# A minibinder against a *Vibrio cholerae* pseudouridine methyltransferase

The most distinctive residue at this site on the putative pseudouridine methyltransferase of *Vibrio cholerae* O1 is a helical lysine, ringed by acidic side chains from a 73-residue minibinder. All structures and outcomes here come from a computational model, so they are plausible predictions that no experiment has checked.

Target sequence: MRSFILRARSAPTDSQRLLDEIGGKCHTEILAHCMMNSLFTAQSHREDVVIHLVLESTRDYSRTITVEANEISDVGGFHEAALIALLVKALDASVGMGKEQTRVVQPGLTVRTISFEALLGELAEHHSLYMMDKKGDSIRDIKIGPNPCFILTDHIPMPKKSGNSMKRLGVEKISLGPKMLFASQCVTLIHNEIDHQEAGW

Starting binder: SDDEEDAEVDRILRKAGLIEVSADDDDAADDDADGKVTQEEYNIVKKYMEDGEYYYANSGYPLVMRDLQQSLQ

In silico complex, binder last:
Amino acid sequence: MRSFILRARSAPTDSQRLLDEIGGKCHTEILAHCMMNSLFTAQSHREDVVIHLVLESTRDYSRTITVEANEISDVGGFHEAALIALLVKALDASVGMGKEQTRVVQPGLTVRTISFEALLGELAEHHSLYMMDKKGDSIRDIKIGPNPCFILTDHIPMPKKSGNSMKRLGVEKISLGPKMLFASQCVTLIHNEIDHQEAGW
Amino acid sequence: SDDEEDAEVDRILRKAGLIEVSADDDDAADDDADGKVTQEEYNIVKKYMEDGEYYYANSGYPLVMRDLQQSLQ
Repeated sequence: MRSFILRARSAPTDSQRLLDEIGGKCHTEILAHCMMNSLFTAQSHREDVVIHLVLESTRDYSRTITVEANEISDVGGFHEAALIALLVKALDASVGMGKEQTRVVQPGLTVRTISFEALLGELAEHHSLYMMDKKGDSIRDIKIGPNPCFILTDHIPMPKKSGNSMKRLGVEKISLGPKMLFASQCVTLIHNEIDHQEAGW
Repeated sequence: SDDEEDAEVDRILRKAGLIEVSADDDDAADDDADGKVTQEEYNIVKKYMEDGEYYYANSGYPLVMRDLQQSLQ
């Protein structure tokens, strides 16, 4: 099982704003790009992949949208417009949810009103957690632990207090190389490295 | 402290229209969100982003700083 978390501090939880901010200051296209690169290859779905999208630009509760590759079906396409439509569907289904609630929108698509910290605390029990960090150990030089989960951000920086919390949860820092990369590019490189290791390359 | 620095950066980012803060996490004073920042506020965010370069997927440094530069008063 490979898991990804995109912490999207700029992403609005209002579905109309999500649409309006494609290419805007909130760069909501980042969500779709990470979904595409996590869940699909050129011709098929990946198996045993989960992506969690934590949308935090809201006046009430963060929305954590979880997509499970093994359960999701008929997404309309492997392109931005189709993937944004899934997010809109999940956000619309989340209207009126109270704190820390869960709603299954469709098989393999779930929306929860939980924070990034609550999500990470849940995953820490059964996942090897990694934060993408240019100064971390090279992914090529580490042994990736069981049920790895890779933490990414949108264009808004992670708060410094989150770094301390992540360290206490055993989150390790790993690097994909010397260049600052888009979150979606990181997802692709992570998949490629694990694919190589599993194939014995 | 990290809490004070996080709060100041969040205030500036909210002022520039880059984030909105949830009711549970609203530690910032309510400034108007007119999309404009001062040179001093720009410099605060710039230093914060540079200090936080360990976030590898922080592709946002060029994007955030461009947006703030366009928002200078």

That lysine, target Lys160, meets the binder's first and third helices. The binder loop after the first helix runs past target Ser57, Thr58 and Arg59, while the loop after the third reaches toward target Asp133, Leu176 and Phe182. Each mutant carries one swap in the binder and is compared with the parent sequence, the best design so far.

## The loop after the third helix

Tyr54Gly removes a ring that rests against target Asp133 and Lys173. The mutant ranks about level with the parent sequence and is set aside. Gly54 only grazes Asp133, and binder Val64 gains contact with target Ile156, so the ring appears to offer little net benefit.

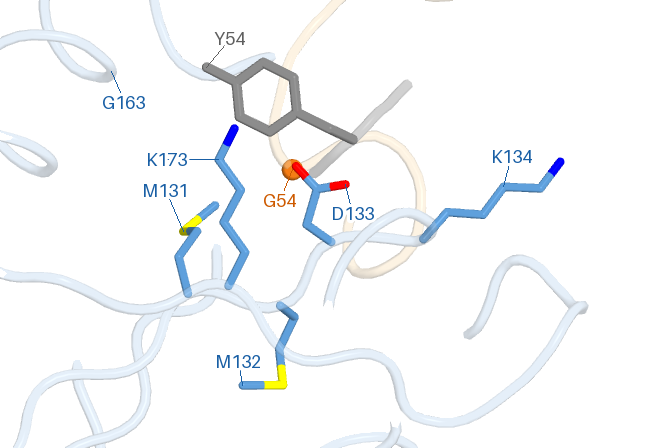
Tyr54Gly, with the old side chain gray, the new residue orange, and target Met131, Met132, Asp133, Lys134 and Lys173 blue. Throughout, dashed lines are the polar contacts of just the one model drawn; the text goes by what most predictions agree on, which may be fewer bonds.

Ser59Ala takes the hydroxyl off a serine lying against target Phe182. It slightly outperforms the parent sequence in silico and is carried forward. Alanine keeps that contact, and binder Ile19 gains one with target Arg9. A methyl group probably suits the aromatic neighbour better than a hydroxyl does.

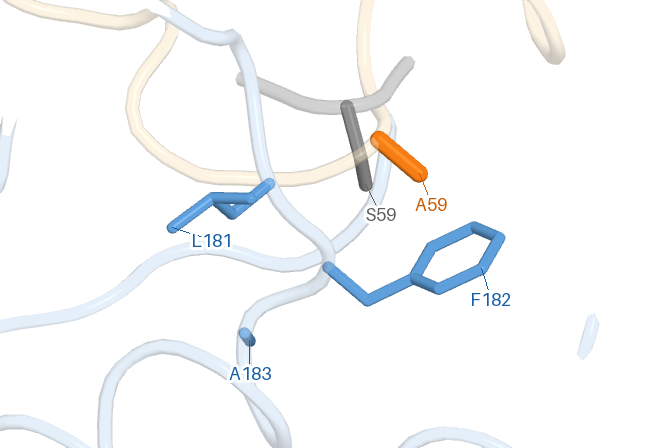
Ser59Ala beside target Leu181, Phe182 and Ala183.

Ala57Gly removes a methyl that brushes target Met132, Leu181, Ala183 and Cys186. The swap is predicted to stabilize the complex and joins Ser59Ala in the parent sequence. Gly57 makes a backbone-to-backbone hydrogen bond with Leu181, perhaps because a smaller, more flexible residue lets the main chains approach.

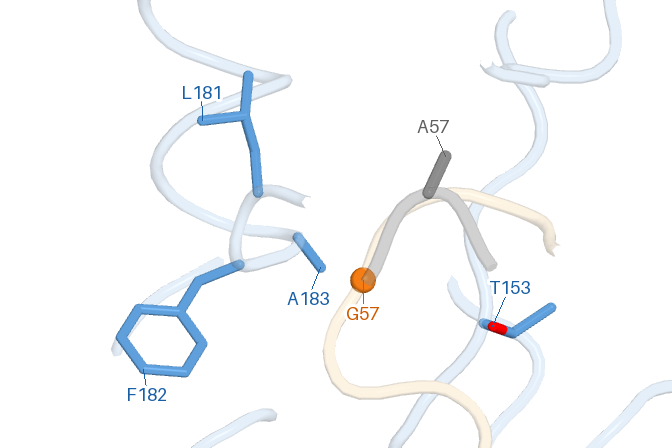
Ala57Gly near target Thr153, Leu181, Phe182 and Ala183, with the old binder overlaid on the new pose.

## Around target Arg59 and Met131

Glu20Gln neutralizes a residue that lies along target Ser57 and Thr58 and forms a salt bridge with Arg59. The ranking hardly moves, and glutamate stays. Glutamine loses the bridge but preserves the packing and the backbone hydrogen bond to Ser57, suggesting that the charge is dispensable.

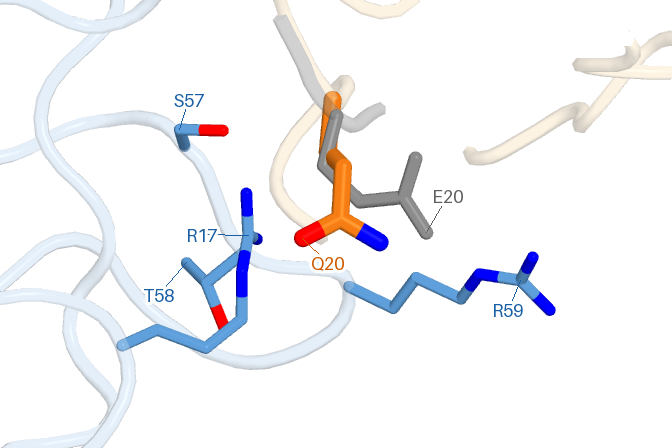
Glu20Gln with target Arg17, Ser57, Thr58 and Arg59.

Tyr55Phe deletes the hydroxyl from a ring touching target Met131, Asp133 and Met158. Predicted stability is essentially unchanged, and the swap is not kept. Phenylalanine settles against target Pro157 instead, while binder Tyr56 loses contacts with target Leu176 and Leu181. The loop seems able to rearrange at little net cost.

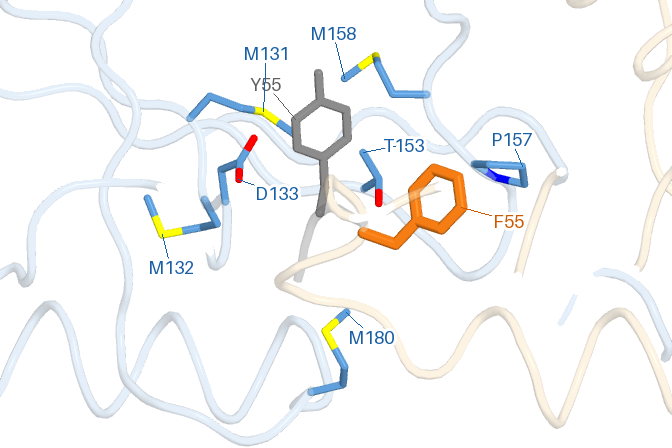
Tyr55Phe among target Met131, Asp133, Pro157 and Met158.

Val21Ala shortens a side chain that only skims target Thr58 and Arg59. This mutant underperforms in silico. Alanine still skims Arg59, and among other shifts binder Ile19 leaves target Arg9. The direct contacts explain little, though the branched valine may help shape its loop.

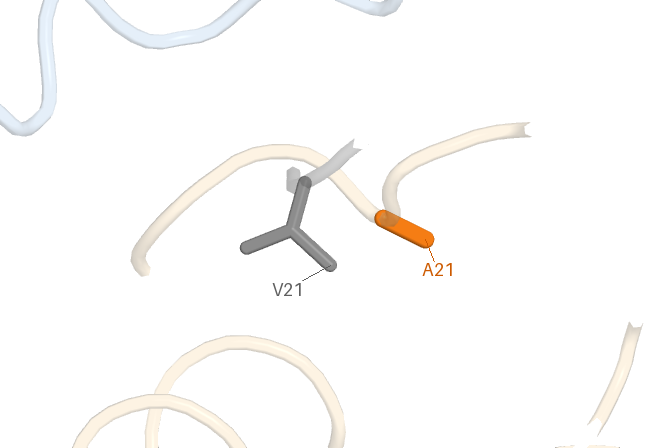
Val21Ala, with the old binder overlaid on the new pose and no target residue near enough to draw.

Arg14Gln removes a positive charge from the first helix, at a position with no persistent target contact in the parent sequence. It ranks slightly worse. Glutamine finds no partner either, and although binder Glu20 gains a salt bridge with target Arg17, nothing in the contacts accounts for the small decline.

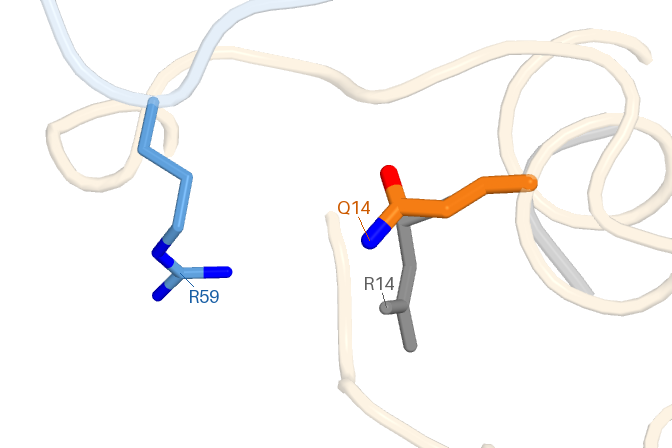
Arg14Gln shown with target Arg59.

Tyr55Gly strips away the whole ring that contacts target Met131, Asp133 and Met158. The mutant performs much like the parent sequence in silico, so tyrosine remains. Gly55 forms a main-chain hydrogen bond with target Met132, and binder Tyr54 picks up contacts with Met131 and Asp133, which plausibly compensates.

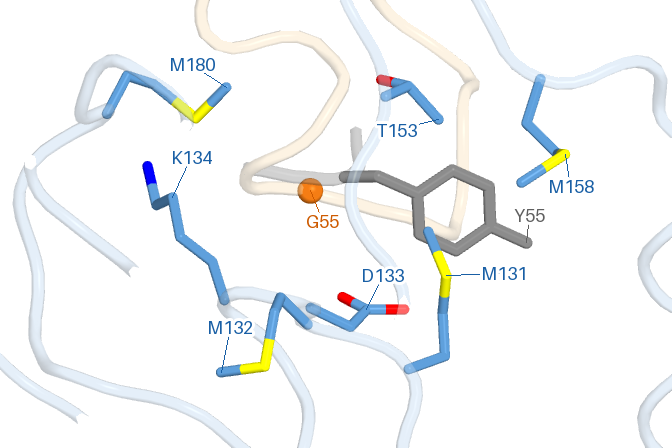
Tyr55Gly near target Met131, Met132, Asp133 and Met158.

## The pocket at target Leu176 and its rim

Tyr56Phe alters a tyrosine nestled among target Met132, Asp133, Lys134, Ser175, Leu176, Leu181 and Cys186. Its hydroxyl hydrogen-bonds to Ser175 and the backbone of Leu176 and Gly177. The swap is predicted to destabilize the complex. Phenylalanine retains most of the packing but loses those bonds, along with main-chain bonds to target Met132 and Thr153. The hydroxyl probably both satisfies the pocket's polar groups and holds the residue in position.

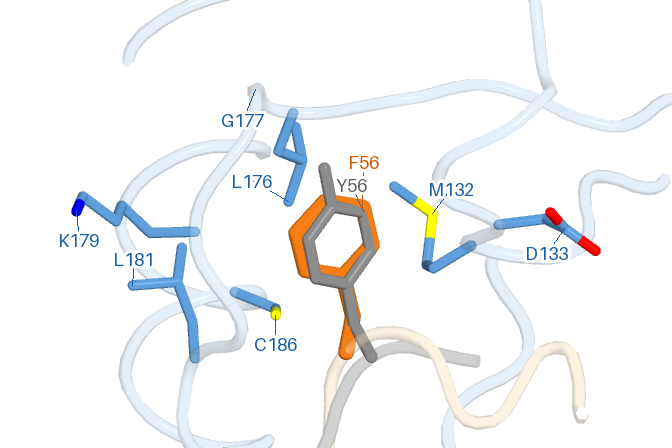
Tyr56Phe among target Met132, Asp133, Leu176, Gly177, Leu181 and Cys186.

Ala59Pro replaces an alanine that, in the current parent sequence, has no lasting target contact. It ranks worse, even though proline reaches target His155 and Phe182. Proline restricts the backbone and lacks an amide hydrogen, which may cost this loop more than the packing returns.

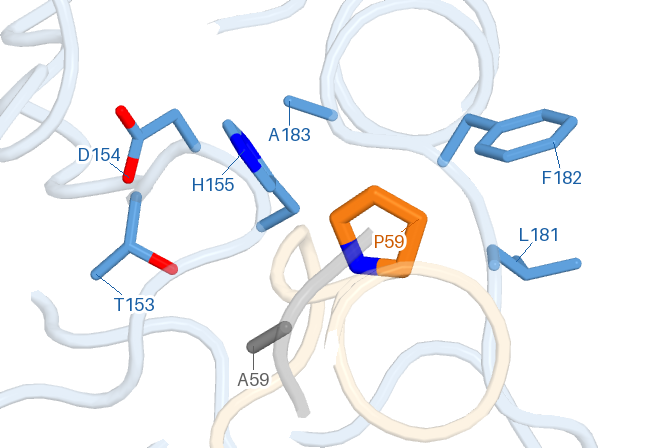
Ala59Pro near target Asp154, His155 and Phe182, with the old binder overlaid on the new pose.

Glu53Lys reverses the charge of a loop residue that currently has no regular partner on the target. The result is a near tie, and the parent sequence stands. Lysine makes only glancing contact with target Lys134 and Met180, so the position is probably too exposed for its charge to matter much.

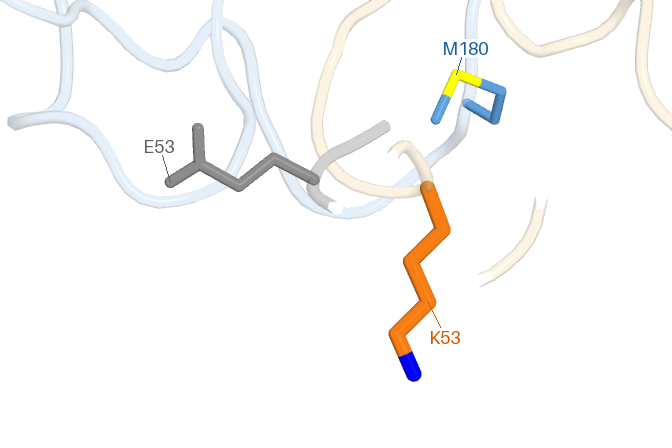
Glu53Lys beside target Met180, with the old binder overlaid on the new pose.

Asn58Gln lengthens a side chain in light contact with target Thr153, Asp154 and His155. In silico, the mutant underperforms. Gln58 leans on target Pro157 and hydrogen-bonds through its backbone to Thr153, while binder Ile19 loses target Arg9. The local gains do not explain the result, but the shorter asparagine may fit the loop's geometry better.

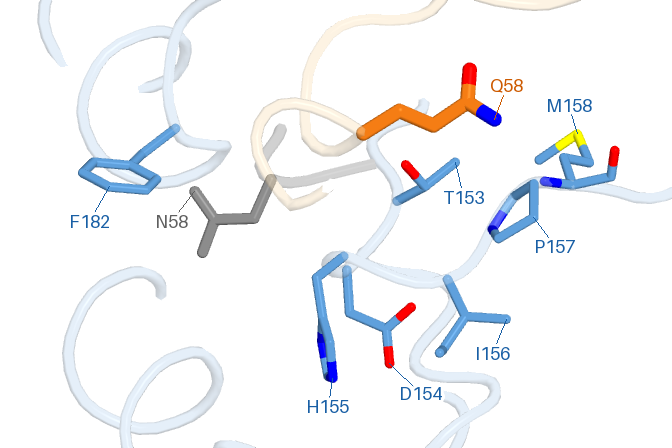
Asn58Gln with target Thr153, Asp154, His155 and Pro157.

Leu13Phe enlarges a first-helix residue that just reaches target Ile156. No appreciable change in stability is predicted, and leucine is retained. The ring sits against both Ile156 and Pro157 of the target, but extra hydrophobic contact here apparently buys little.

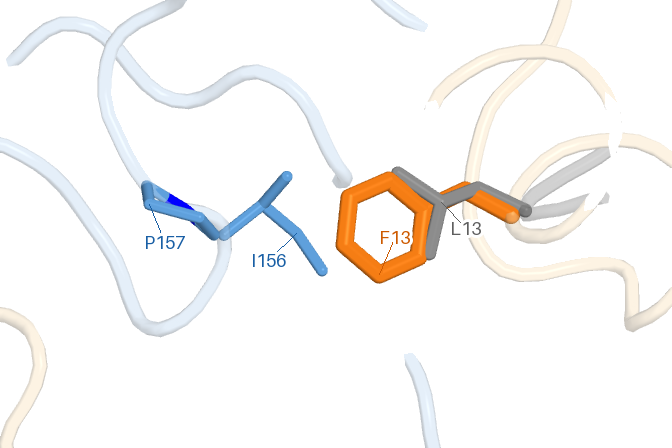
Leu13Phe beside target Ile156 and Pro157.

Gly57Tyr puts a large ring where glycine hydrogen-bonds to the backbone of target Leu181. The mutant ranks worse. Tyr57 loses that bond and enters the pocket, bonding to target Ser175, Leu176 and Gly177 as binder Tyr56 does in the parent sequence. Binder Tyr55 also loses target Met131 and Met158. Competition for one pocket likely pulls the loop out of register, and both alanine and tyrosine have now ranked below glycine here.

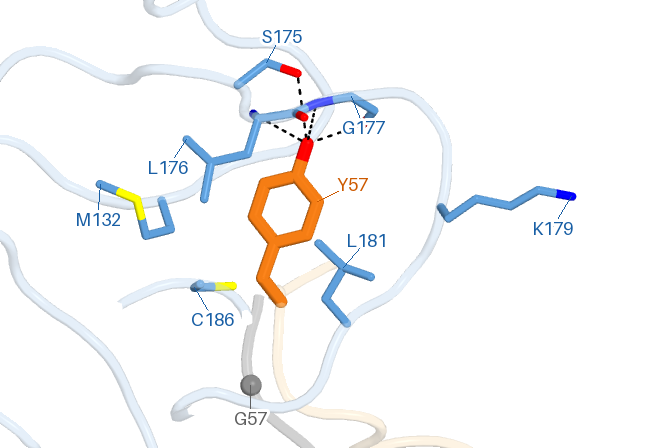
Gly57Tyr among target Met132, Ser175, Leu176, Gly177 and Leu181.

## The flanks at target Lys160, Lys134 and His27

Asp2Ser removes a carboxylate from a first-helix residue lying against target Lys160. The predicted effect is to destabilize the complex. Serine scarcely reaches the lysine, and binder Glu20 trades its salt bridge with target Arg59 for one with Arg17. Losing negative charge near Lys160 is a likely cause, though serine is also shorter.

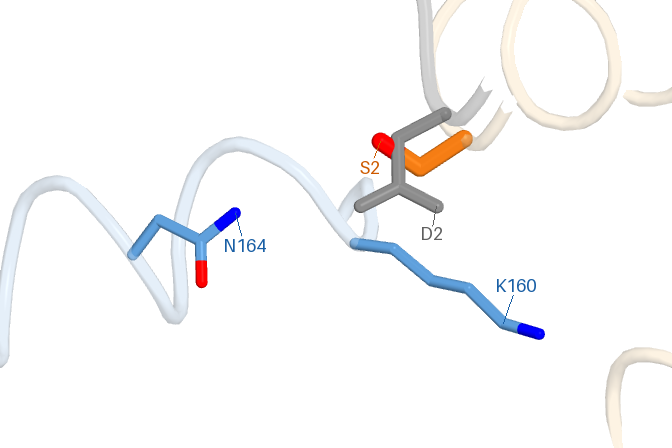
Asp2Ser with target Lys160 and Asn164.

Tyr54Gly is tried again, now alongside Ser59Ala and Ala57Gly, where the ring only brushes target Asp133, Lys134 and Met180. It outperforms the parent sequence in silico and is carried forward. Gly54 makes a backbone-to-backbone hydrogen bond with Lys134, and binder Ala59 comes against target His155. The same swap was neutral in the starting binder, so the intervening swaps probably position the loop to make use of glycine's freedom.

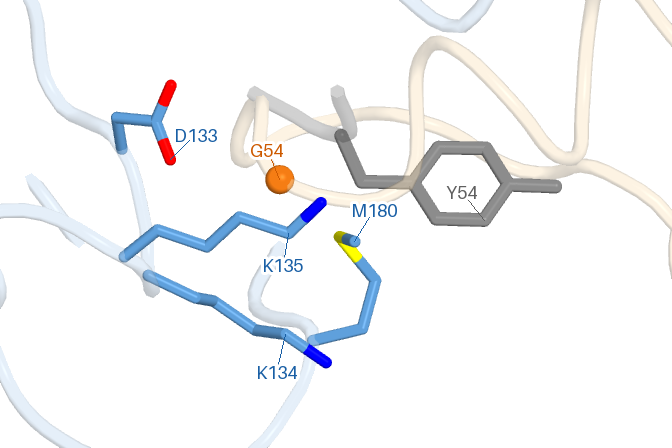
Tyr54Gly near target Asp133, Lys134, Lys135 and Met180.

Asp2Gln places a neutral amide where aspartate now touches target Lys160 and hydrogen-bonds to Asn164. It ranks worse. Glutamine keeps both contacts, but binder Tyr48 loses hydrogen bonds to target Arg9 and the Pro157 backbone. With short and long neutral residues both falling behind, charge is the simplest explanation, whether it attracts the lysine or steadies the start of the binder's helix.

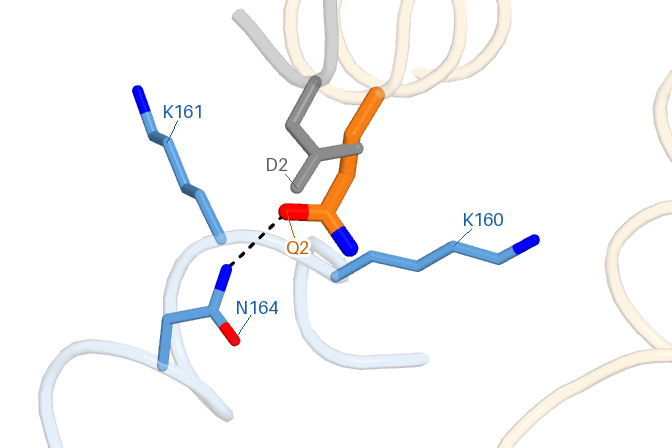
Asp2Gln beside target Lys160, Lys161 and Asn164.

Leu63Asn substitutes a polar side chain for a leucine resting on target His27. The mutant underperforms in silico. Asparagine keeps only a faint contact with the histidine, and binder Asp2 and Tyr48 lose hydrogen bonds to the target. Leucine's nonpolar surface probably covers the ring better and helps maintain the overall pose.

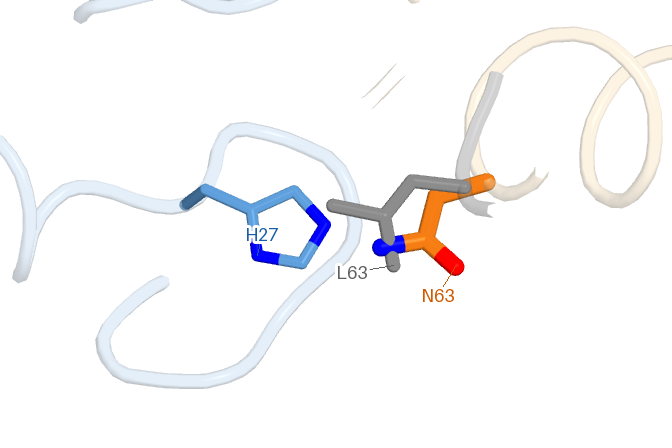
Leu63Asn beside target His27.

## The whole interface

The best design combines Tyr54Gly, Ala57Gly and Ser59Ala. It ranks far better than the starting binder, and its interface is predicted with moderate confidence.

Final binder: SDDEEDAEVDRILRKAGLIEVSADDDDAADDDADGKVTQEEYNIVKKYMEDGEGYYGNAGYPLVMRDLQQSLQ

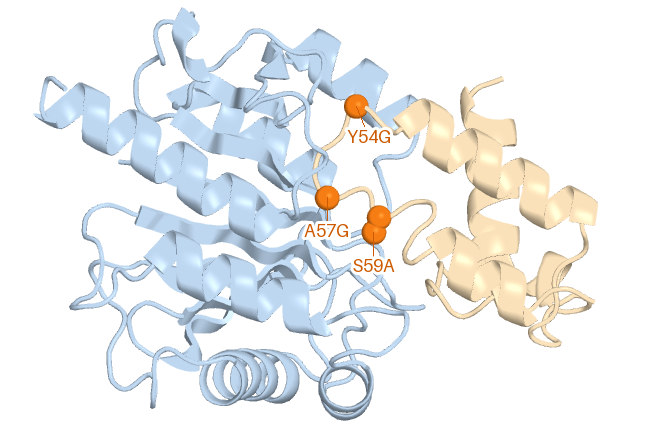
The final complex, with the target pale blue, the binder pale orange, and the changes Tyr54Gly, Ala57Gly and Ser59Ala as orange spheres.

The predictions favor a binder loop that seats Tyr56, hydroxyl included, in the target pocket lined by Met132, Ser175, Leu176 and Leu181. Around it they favor small residues: Gly54, Gly57 and Ala59 make main-chain hydrogen bonds with target Lys134, Leu181 and His155, respectively. The benefit of Gly54 appears only once the other two swaps are present.

Beyond that loop, the model prefers an acidic Asp2 near target Lys160, which binder Glu5, Asp6 and Asp51 also engage, and a hydrophobic Leu63 on target His27. Binder Tyr48 and Met49 cover target Pro157, though neither was varied. Binder Val21, Asn58 and, more weakly, Arg14 are favored over the alternatives tried, for reasons the contacts leave unclear, while positions 13, 20, 53 and 55 tolerate the swaps tested.

The changes to avoid, by these predictions, are removing the Tyr56 hydroxyl, adding bulk at 57, lengthening 58, placing proline at 59, shrinking 21, neutralizing 2 and making 63 polar. At this site, extra side-chain contact alone does not improve the ranking, and the clearer gains come with new hydrogen bonds between the two backbones.